Engineer: What is the target?

Analyst: It is CopZ, a copper chaperone from Sulfobacillus, or possibly one domain of it. The site is a mostly helical, alanine-rich surface bordered by a loop and a strand.

Engineer: The target sequence is: MLTYDLKITGMHCVDCAHKVEAALQAVPGVTAAHVHYLKRRAQVTVENPTIVVDHLRQAVQAAGYDATPG

The starting binder is an antibody Fv: VH: EVQLVESGGGLVQPGGSLRLSCAASGFTITSAHMHWVRQAPGKGLEWVAKIIPNSGRTYYADSVKGRFTISADTSKNTAYLQMNSLRAEDTAVYYCSRYIFLPSGLAMDYWGQGTLVTVSS VL: DIQMTQSPSSLSASVGDRVTITCRASQDISNWLAWYQQKPGKAPKLLIYSASTLQSGVPSRFSGSRSGTDFTLTISSLQPEDFATYYCQQDDLSSSLTFGQGTKVEIK

Folding the sequences together gives this model.
């Protein structure tokens, strides 16, 4: 198990955080994802290290936002 | 191999209840969104409900809010649709689908074969 | 709520024809649109997602495109196995999903 901590940009409401969380929770191999709206952070747990930050960033981008390693 | 198998459909009187099951194999439902989509005879696809098993969040179409409940049992890798206060317009084939992030986006990449629900006097 | 207006509702075409099906979104949905094929008595099958990305195993005669809120599915050379009903689908990740009304493709 490996956990990434990501900075999320572009969120301007709690509903935005729910969209980012939903996108991360649809990525194969993600076992947990939690988005903290006020901190602008996401904690994402993956089952193995072949799931790289760029895949997680792509899912956040698909939801209309952006992510960087924090 | 990914498979989704719906069960629990049948004939029920108006006002009755029915519980549908969607047994998943070849993936863990906590890595997806699980959806129910229905299709009335001769009609188009209508989304009914979704659950995000990882968080437990649920969402419903306006036409079923207050009557239907979607749930998941992650230990059985199975999603459910509890349907109460059934009406004739709920008559349809009910499909289960998984909704996942694929390279470049999200989609319903696998669907079950459906289970028929008939609501009739 | 986002409305998806799909057109035409049906069409007839010959094998080898170029077929075009259109979905219009009621508001900007970026590239978050998928296309599904459904044959009678079968579950829908994913063809295209993210407006233009071809799903694995789908023949290259299928393509998708976007212009603003207008989305197009094209079959470059219609084959006998392409008789089906086609649906577009949009998702709002924290709310509901919407399907187009469907387009039935019939062969002459």
């Amino acid at each position: 198990m490996l956990t990434y901590d990501l900075k999320i940009t572009g969120m301007h409401c709690v509903d935005c955080a729910h969209k980012v969380e939903a996108a991360l929770q649809a990525v194969p191999g993600v076992t947990a994802a939690h988005v903290h709206y006020l901190k602008r952070r996401a904690q994402v747990t993956v089952e193995n290290p072949t799931i790289v930050v760029d895949h997680l960033r792509q899912a956040v981008q698909a939801a209309g936002y952006d992510a960087t390693p924090g | 191999e990914v498979q989704l198998v719906e069960s629990g459909g049948g004939l029920v009187q108006p006002g009755g209840s029915l519980r549908l099951s969607c047994a998943a194999s070849g993936f863990t439902i906590t890595s997806a969104h699980m959806h129910w989509v229905r299709q009335a005879p001769g009609k188009g696809l209508e989304w009914v409900a979704k659950i995000i098993p990882n968080s437990g969040r649920t969402y419903y179409a306006d036409s079923v809010k207050g009557r239907f409940t979607i749930s998941a049992d992650t230990s059985k890798n199975t999603a459910y649709l509890q349907m109460n206060s059934l009406r004739a317009e709920d008559t349809a084939v009910y499909y289960c689908s998984r909704y996942i992030f694929l390279p470049s986006g999200l989609a319903m990449d696998y669907w079950g074969q459906g289970t028929l629900v008939t609501v009739s006097s | 709520d986002i409305q998806m207006t799909q057109s035409p509702s049906s069409l007839s075409a010959s094998v080898g024809d170029r077929v075009t099906i259109t979905c219009r979104a009621s508001q900007d949905i970026s590239n978050w649109l998928a296309w599904y094929q459904q044959k009678p008595g079968k579950a829908p099958k994913l063809l295209i997602y993210s407006a233009s990305t071809l799903q694995s195993g789908v023949p290259s005669r299928f393509s998708g495109s976007r212009s603003g809120t207008d989305f197009t599915l094209t079959i470059s050379s219609l084959q006998p196995e392409d008789f089906a009903t086609y649906y577009c689908q949009q998702d709002d990740l924290s709310s509901s999903l919407t399907f187009g009304q469907g387009t039935k493709v019939e062969i002459k």

How should I read the answers?

Analyst: Every structure and every effect on binding is a computed prediction, with nothing measured. H: and L: mark the binder's heavy and light chains, each numbered sequentially, and unprefixed residues belong to the target. Each mutant is compared with the parent, the best design up to that point.

Engineer: Take H:F101M+L:S94Y. In CDR-H3, H:Phe101 lies against Val27, Gln58 and Ala59 and makes a backbone hydrogen bond with Ala26. In CDR-L3, L:Ser94 touches His18 and Lys19. Is predicted binding lower or higher?

Analyst: Lower, and the mutant cannot be placed reliably on the target. Methionine may fill the ring's space poorly, or tyrosine may crowd the helix, but the two effects cannot be separated.

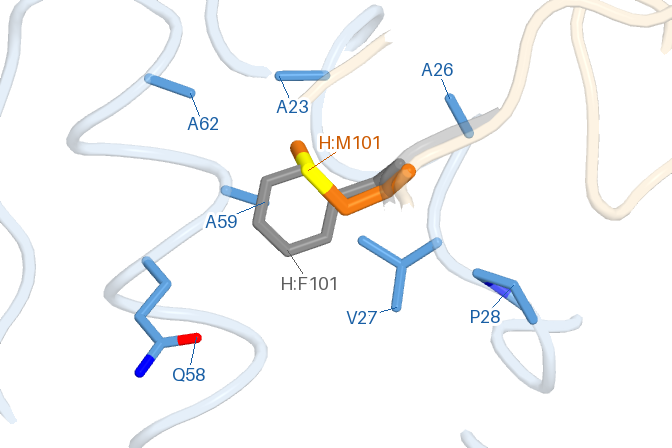
H:F101M is shown near Ala26, Val27, Gln58 and Ala59, with the old side chain gray, the new one orange and target residues blue. The close-ups each come from a single predicted structure, whose polar contacts are dashed; the text goes by what most predictions agree on, which may be fewer bonds.

Engineer: H:Ile100, also in CDR-H3, only grazes Ala26 and Pro28. Which direction does predicted affinity move with H:I100F?

Analyst: Downward, with no dependable pose. A residue making so little contact may still have no room for a rigid ring.

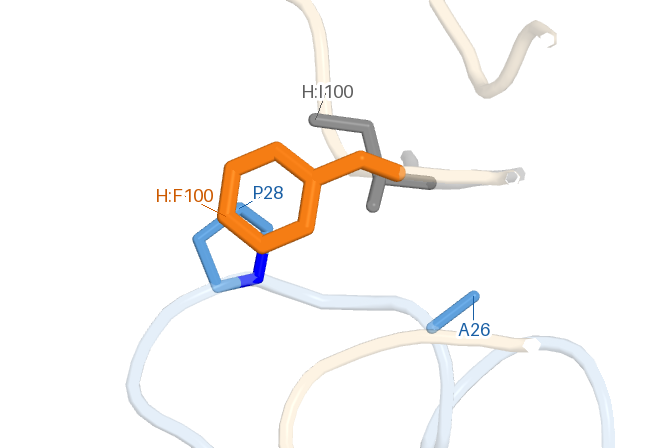
H:I100F is shown beside Ala26 and Pro28.

Engineer: H:Ser55 in CDR-H2 just reaches Gln25, and H:Ile100 has those same light contacts. True or false: H:S55R+H:I100V would boost predicted affinity.

Analyst: False; it goes down, and the placement is uncertain. A long, charged arginine may be awkward at this edge, though this mutant alone cannot assign the blame.

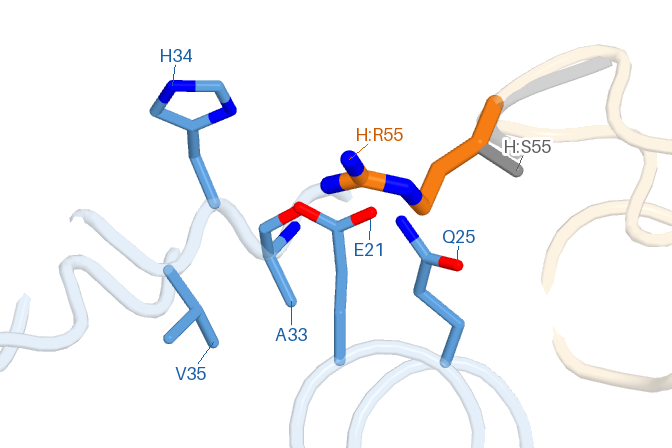
H:S55R is shown with Glu21, Gln25 and Ala33.

Engineer: L:Leu93 rests on Lys19 and Ala63, next to L:Ser94 on His18 and Lys19. Does L:L93P+L:S94P retain, exceed or fall short of the parent's predicted binding?

Analyst: It falls short, and no clear binding mode emerges. Consecutive prolines restrict the backbone and remove its amide hydrogens, which could distort CDR-L3.

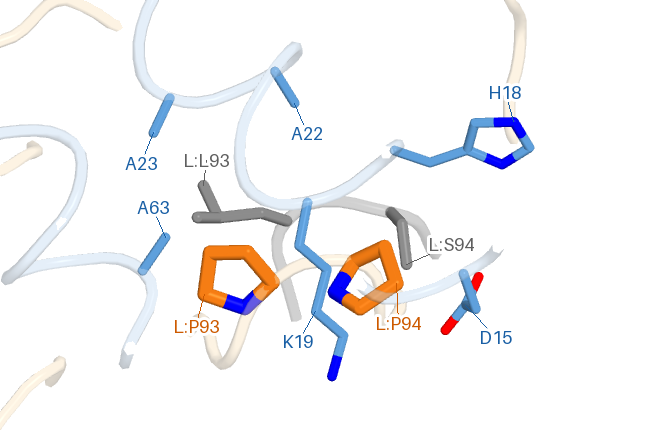
L:L93P+L:S94P is shown near His18, Lys19 and Ala63.

Engineer: H:Arg57 in CDR-H2 forms a salt bridge with Glu21, and both contacts and hydrogen-bonds to His18. Is modelled binding lower or higher after H:R57G?

Analyst: Lower, without a trustworthy pose. Glycine has no side chain, so the likely cost is both the charge pairing and the reach to His18.

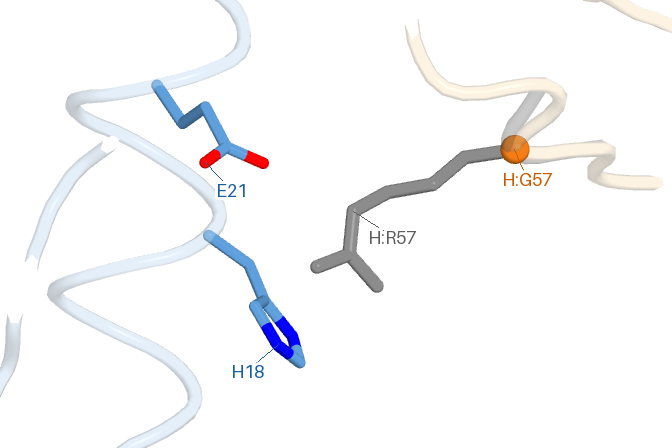
H:R57G is shown opposite His18 and Glu21.

Engineer: L:Trp32 in CDR-L1 covers Ala62 and Ala63 and hydrogen-bonds to the Ala62 backbone. Where does predicted affinity move with L:W32F?

Analyst: Upward, so this mutant becomes the parent. L:Phe32 still covers both alanines, although it cannot make the hydrogen bond, and H:Phe101 gains contact with His55. The smaller ring may let the binder settle more snugly against this helix.

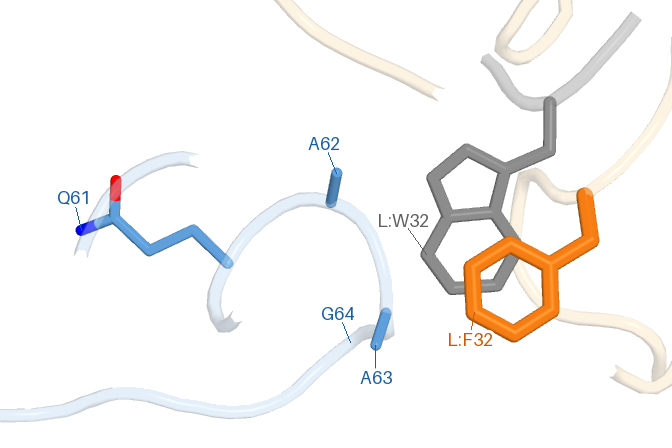
L:W32F is shown beside Ala62 and Ala63.

Engineer: In this parent, L:Leu93 still leans on Lys19 and Ala63. True or false: L:L93T would raise computed affinity.

Analyst: False; it drops sharply, and the pose becomes unreliable. Leucine can meet both an alanine methyl group and the hydrocarbon stem of a lysine. Threonine is probably too short and polar to span them.

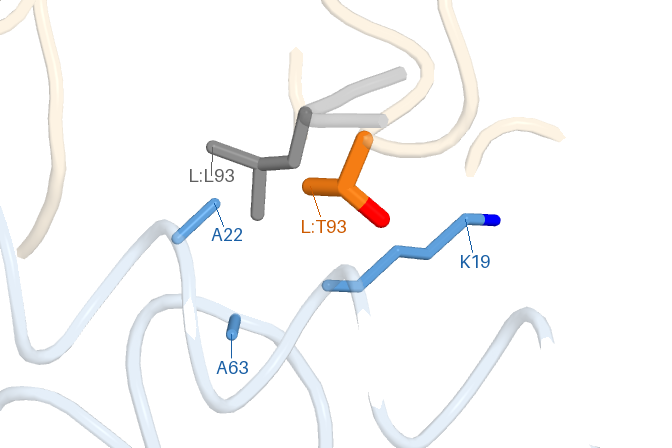
L:L93T is shown with Lys19, Ala22 and Ala63.

Engineer: H:Arg57 now lies against His18 and pairs with Glu21. Determine whether H:R57T retains, exceeds or falls short of the parent's predicted binding.

Analyst: It falls far short, with no settled placement. Like glycine, threonine lacks arginine's length and positive charge, which suggests that a small polar group is no substitute.

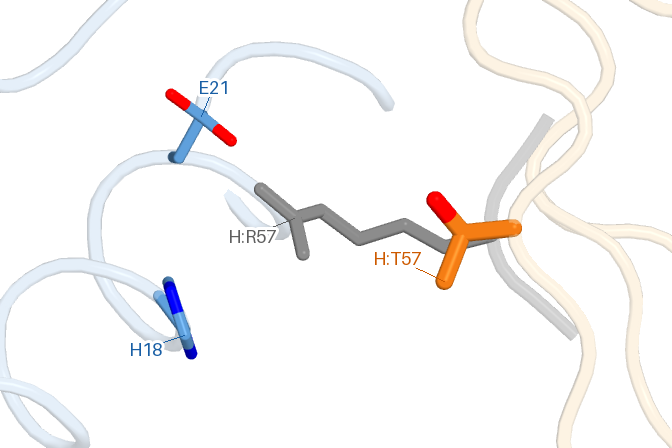
H:R57T is shown facing His18 and Glu21.

Engineer: H:Ser31 in CDR-H1 sits against Pro28 in the target's loop. Is predicted binding lower or higher after H:S31K?

Analyst: Much lower, and the model cannot position the mutant with confidence. Serine fits close to the loop, where a long, charged lysine may lack room.

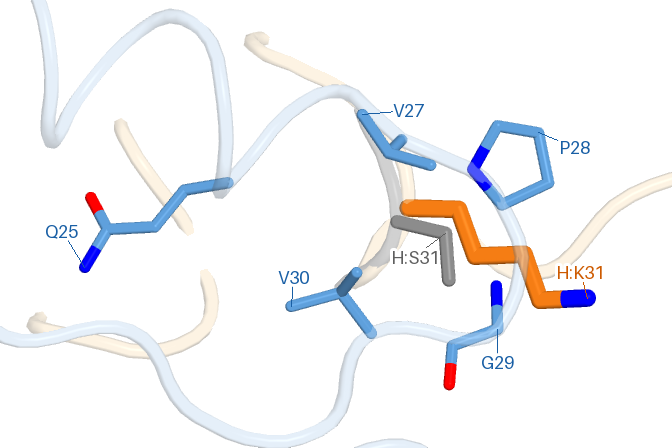
H:S31K is shown by Pro28, Gly29 and Val30.

Engineer: With L:Phe32 in place, H:Ile100 rests on Pro28. Which way does predicted affinity go with H:I100F in this background?

Analyst: Steeply downward, again with an uncertain pose. The ring loses in both parents, consistent with limited space beside Pro28.

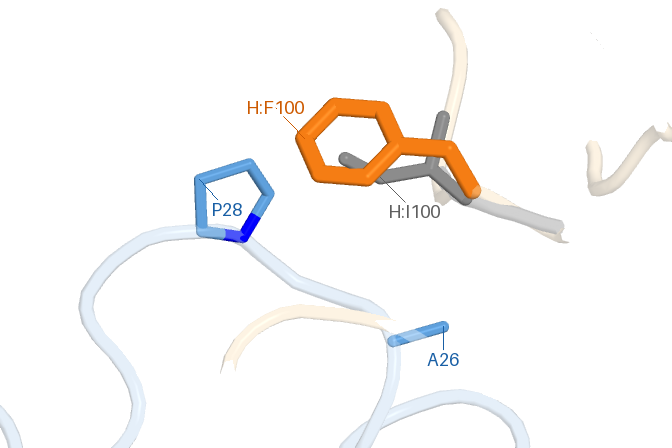
H:I100F is shown next to Ala26 and Pro28.

Engineer: H:Phe101 now touches Val27, His55, Gln58, Ala59 and Ala62, and keeps its backbone bond with Ala26. True or false: H:F101N would boost predicted affinity.

Analyst: False; it goes down a long way, and no convincing pose remains. Asparagine could in principle make the same backbone bond, so the loss probably reflects the broad nonpolar ring. That also fits the earlier methionine mutant.

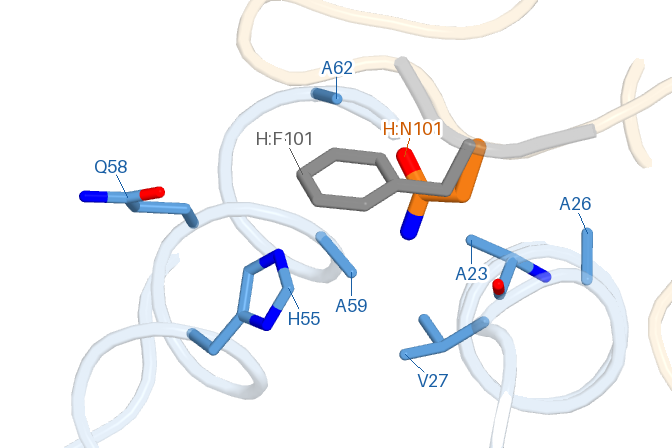
H:F101N is shown among Val27, His55, Gln58, Ala59 and Ala62.

Engineer: H:S31R+L:F32W replaces the serine on Pro28 and returns tryptophan to the spot over Ala62 and Ala63. Does it retain, exceed or fall short of the parent's modelled binding?

Analyst: It falls well short, with no reliable placement. The reversion undoes an earlier gain, and arginine may crowd the loop as lysine seems to. Their shares of the loss are unknown.

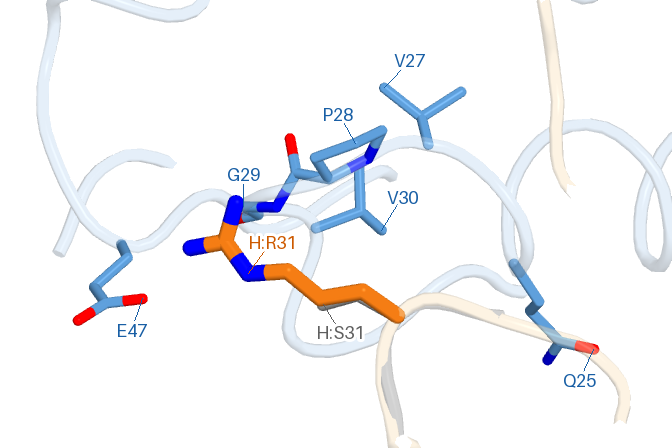
H:S31R is shown near Pro28, Gly29, Val30 and Glu47.

Engineer: H:S31A+H:I52T changes the Pro28 contact along with H:Ile52, which lies on Ala22 and Gln25 from CDR-H2. Is predicted binding lower or higher?

Analyst: Far lower, and the pose is in doubt. Alanine removes a hydroxyl, while threonine puts a smaller, polar group against Ala22. Either could be responsible.

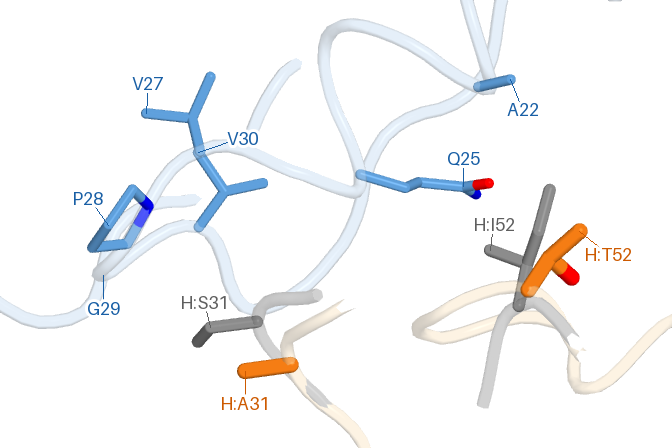
H:S31A+H:I52T is shown with Ala22, Gln25 and Pro28.

Engineer: Which direction does predicted affinity move when H:Ser31, still against Pro28, is replaced in H:S31M?

Analyst: Downward, though less steeply than with lysine, and the placement is unsure. Methionine is neutral, so charge alone cannot explain this position. Serine's small size together with its hydroxyl would account for all the substitutions so far.

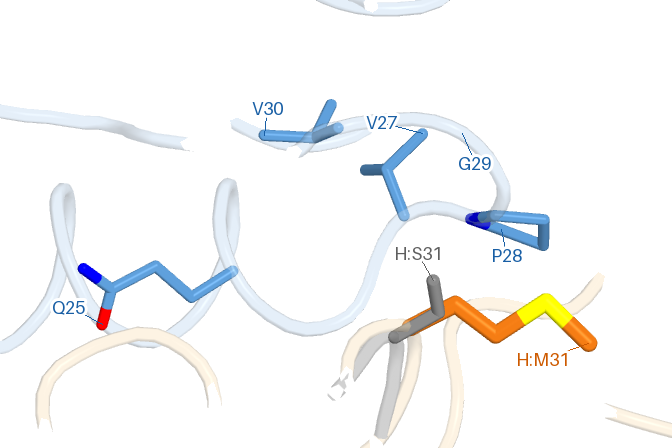
H:S31M is shown beside Gln25, Pro28 and Val30.

Engineer: H:Asn54 in CDR-H2 contacts Gln25 and hydrogen-bonds to the backbone of Thr31. True or false: H:N54S would improve predicted affinity.

Analyst: False; it falls heavily, leaving no dependable pose. Serine can also form hydrogen bonds, but it is shorter and probably cannot reach the strand while staying against Gln25.

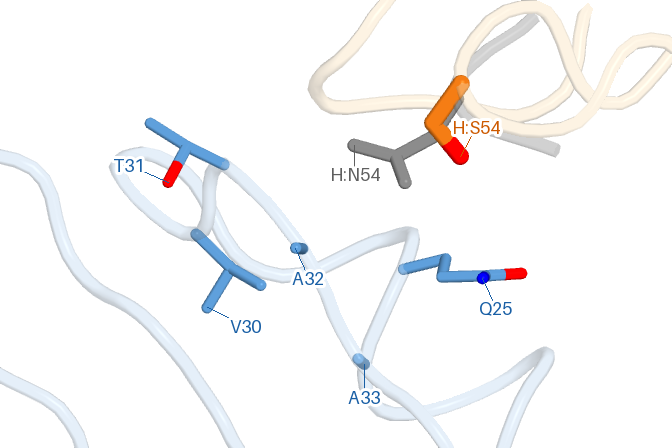
H:N54S is shown near Gln25 and Thr31.

Engineer: H:Leu106 in CDR-H3 only brushes Ala23, Ala26 and Ala62. Determine whether H:L106F retains, exceeds or falls short of the parent's predicted binding.

Analyst: It exceeds it by a wide margin and becomes the parent. H:Phe106 packs against all three alanines and Ala59 too. Their small side chains appear to leave a shallow nonpolar hollow between the helices, which the ring fills better than leucine.

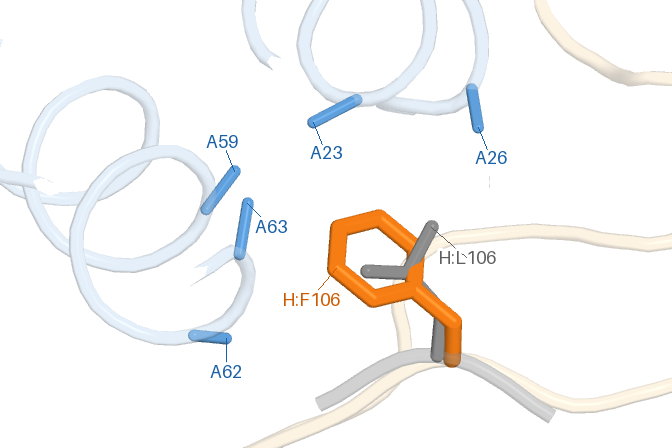
H:L106F is shown among Ala23, Ala26, Ala59 and Ala62.

Engineer: H:Ser104 in CDR-H3 skims Ala62, and L:Ser94 now touches Lys19. Is predicted binding lower or higher after H:S104P+L:S94T?

Analyst: Higher, and both mutations carry forward. L:Thr94 contacts His18 as well as Lys19, while H:Pro104 still only skims Ala62. Elsewhere, H:Ile100 gains packing against Pro28, and L:Phe32 loses it against Ala63. Threonine's extra methyl may improve the fit, and proline may stiffen CDR-H3, but neither can be credited alone.

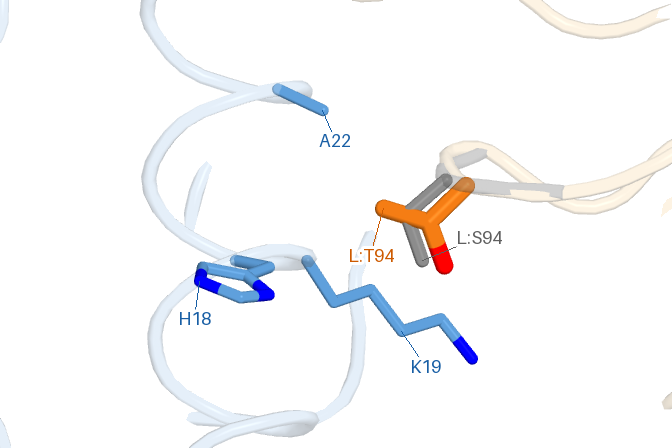
L:S94T is shown with His18, Lys19 and Ala22.

Engineer: With H:Ile100 resting on Pro28, which direction does predicted affinity move with H:I100V?

Analyst: Nowhere; it stays about level, and the parent is kept. H:Val100 still contacts Pro28, so isoleucine's extra carbon seems dispensable. This also points toward the arginine in the earlier H:S55R+H:I100V loss, although the parent was different.

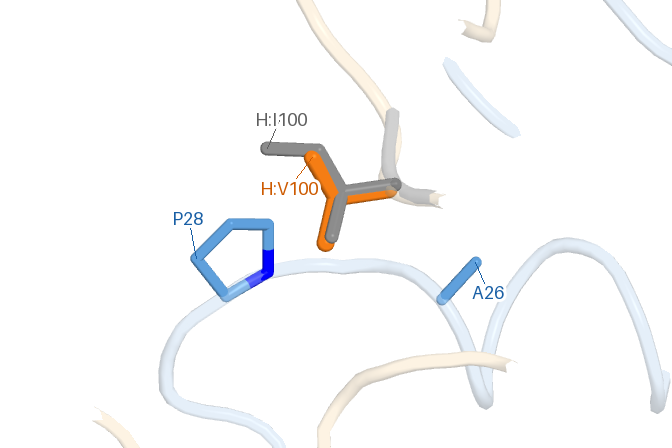
H:I100V is shown beside Ala26 and Pro28.

Engineer: Which design comes out best overall?

Analyst: The one carrying L:W32F+H:L106F+H:S104P+L:S94T. Its predicted binding is far better than that of the starting design, and its interface is modelled with confidence.

Its sequence is: VH: EVQLVESGGGLVQPGGSLRLSCAASGFTITSAHMHWVRQAPGKGLEWVAKIIPNSGRTYYADSVKGRFTISADTSKNTAYLQMNSLRAEDTAVYYCSRYIFLPPGFAMDYWGQGTLVTVSS VL: DIQMTQSPSSLSASVGDRVTITCRASQDISNFLAWYQQKPGKAPKLLIYSASTLQSGVPSRFSGSRSGTDFTLTISSLQPEDFATYYCQQDDLTSSLTFGQGTKVEIK

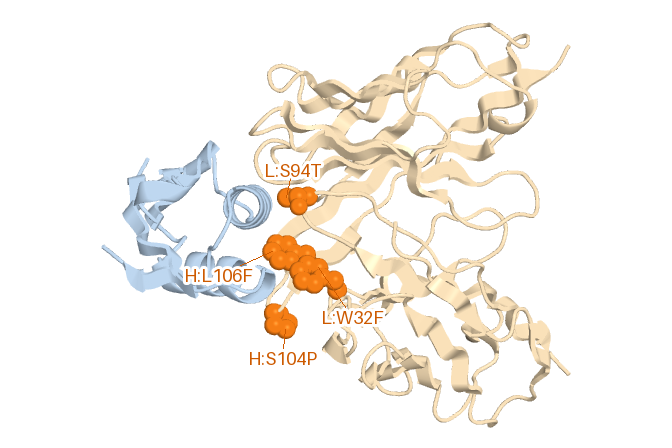
The final complex is shown with the target pale blue, the binder pale orange and the side chains that differ from the start as orange spheres.

Engineer: What does this target want from a binder?

Analyst: The predictions favor nonpolar cover for its alanine-rich helices. H:Phe106 fills the space among Ala23, Ala26, Ala59 and Ala62, while H:Phe101 lies against Val27, His55, Gln58 and Ala59 and holds the Ala26 backbone. L:Leu93 spans Lys19, Ala23 and Ala63. H:Ile52 and H:His33 cover Ala22, though neither is changed on its own.

Around that core, they favor polar side chains of the proper reach. H:Arg57 supplies length and charge for Glu21 and His18, and the amide of H:Asn54 links Gln25 with the Thr31 backbone. Little H:Ser31 tucks against Pro28 and, in the final model, hydrogen-bonds to the backbone of Gly29 and Val30.

Size has to suit each spot. Phenylalanine is preferred to tryptophan at L:32, isoleucine or valine serves at H:100, and threonine at L:94 is favored together with proline at H:104.

The predictions argue against long side chains at H:31, a ring at H:100, shorter residues at H:54 or H:57, small polar ones at H:101 or L:93, and paired prolines at L:93 and L:94. Since the losing mutants lack reliable poses, the reasons for those losses remain inferences.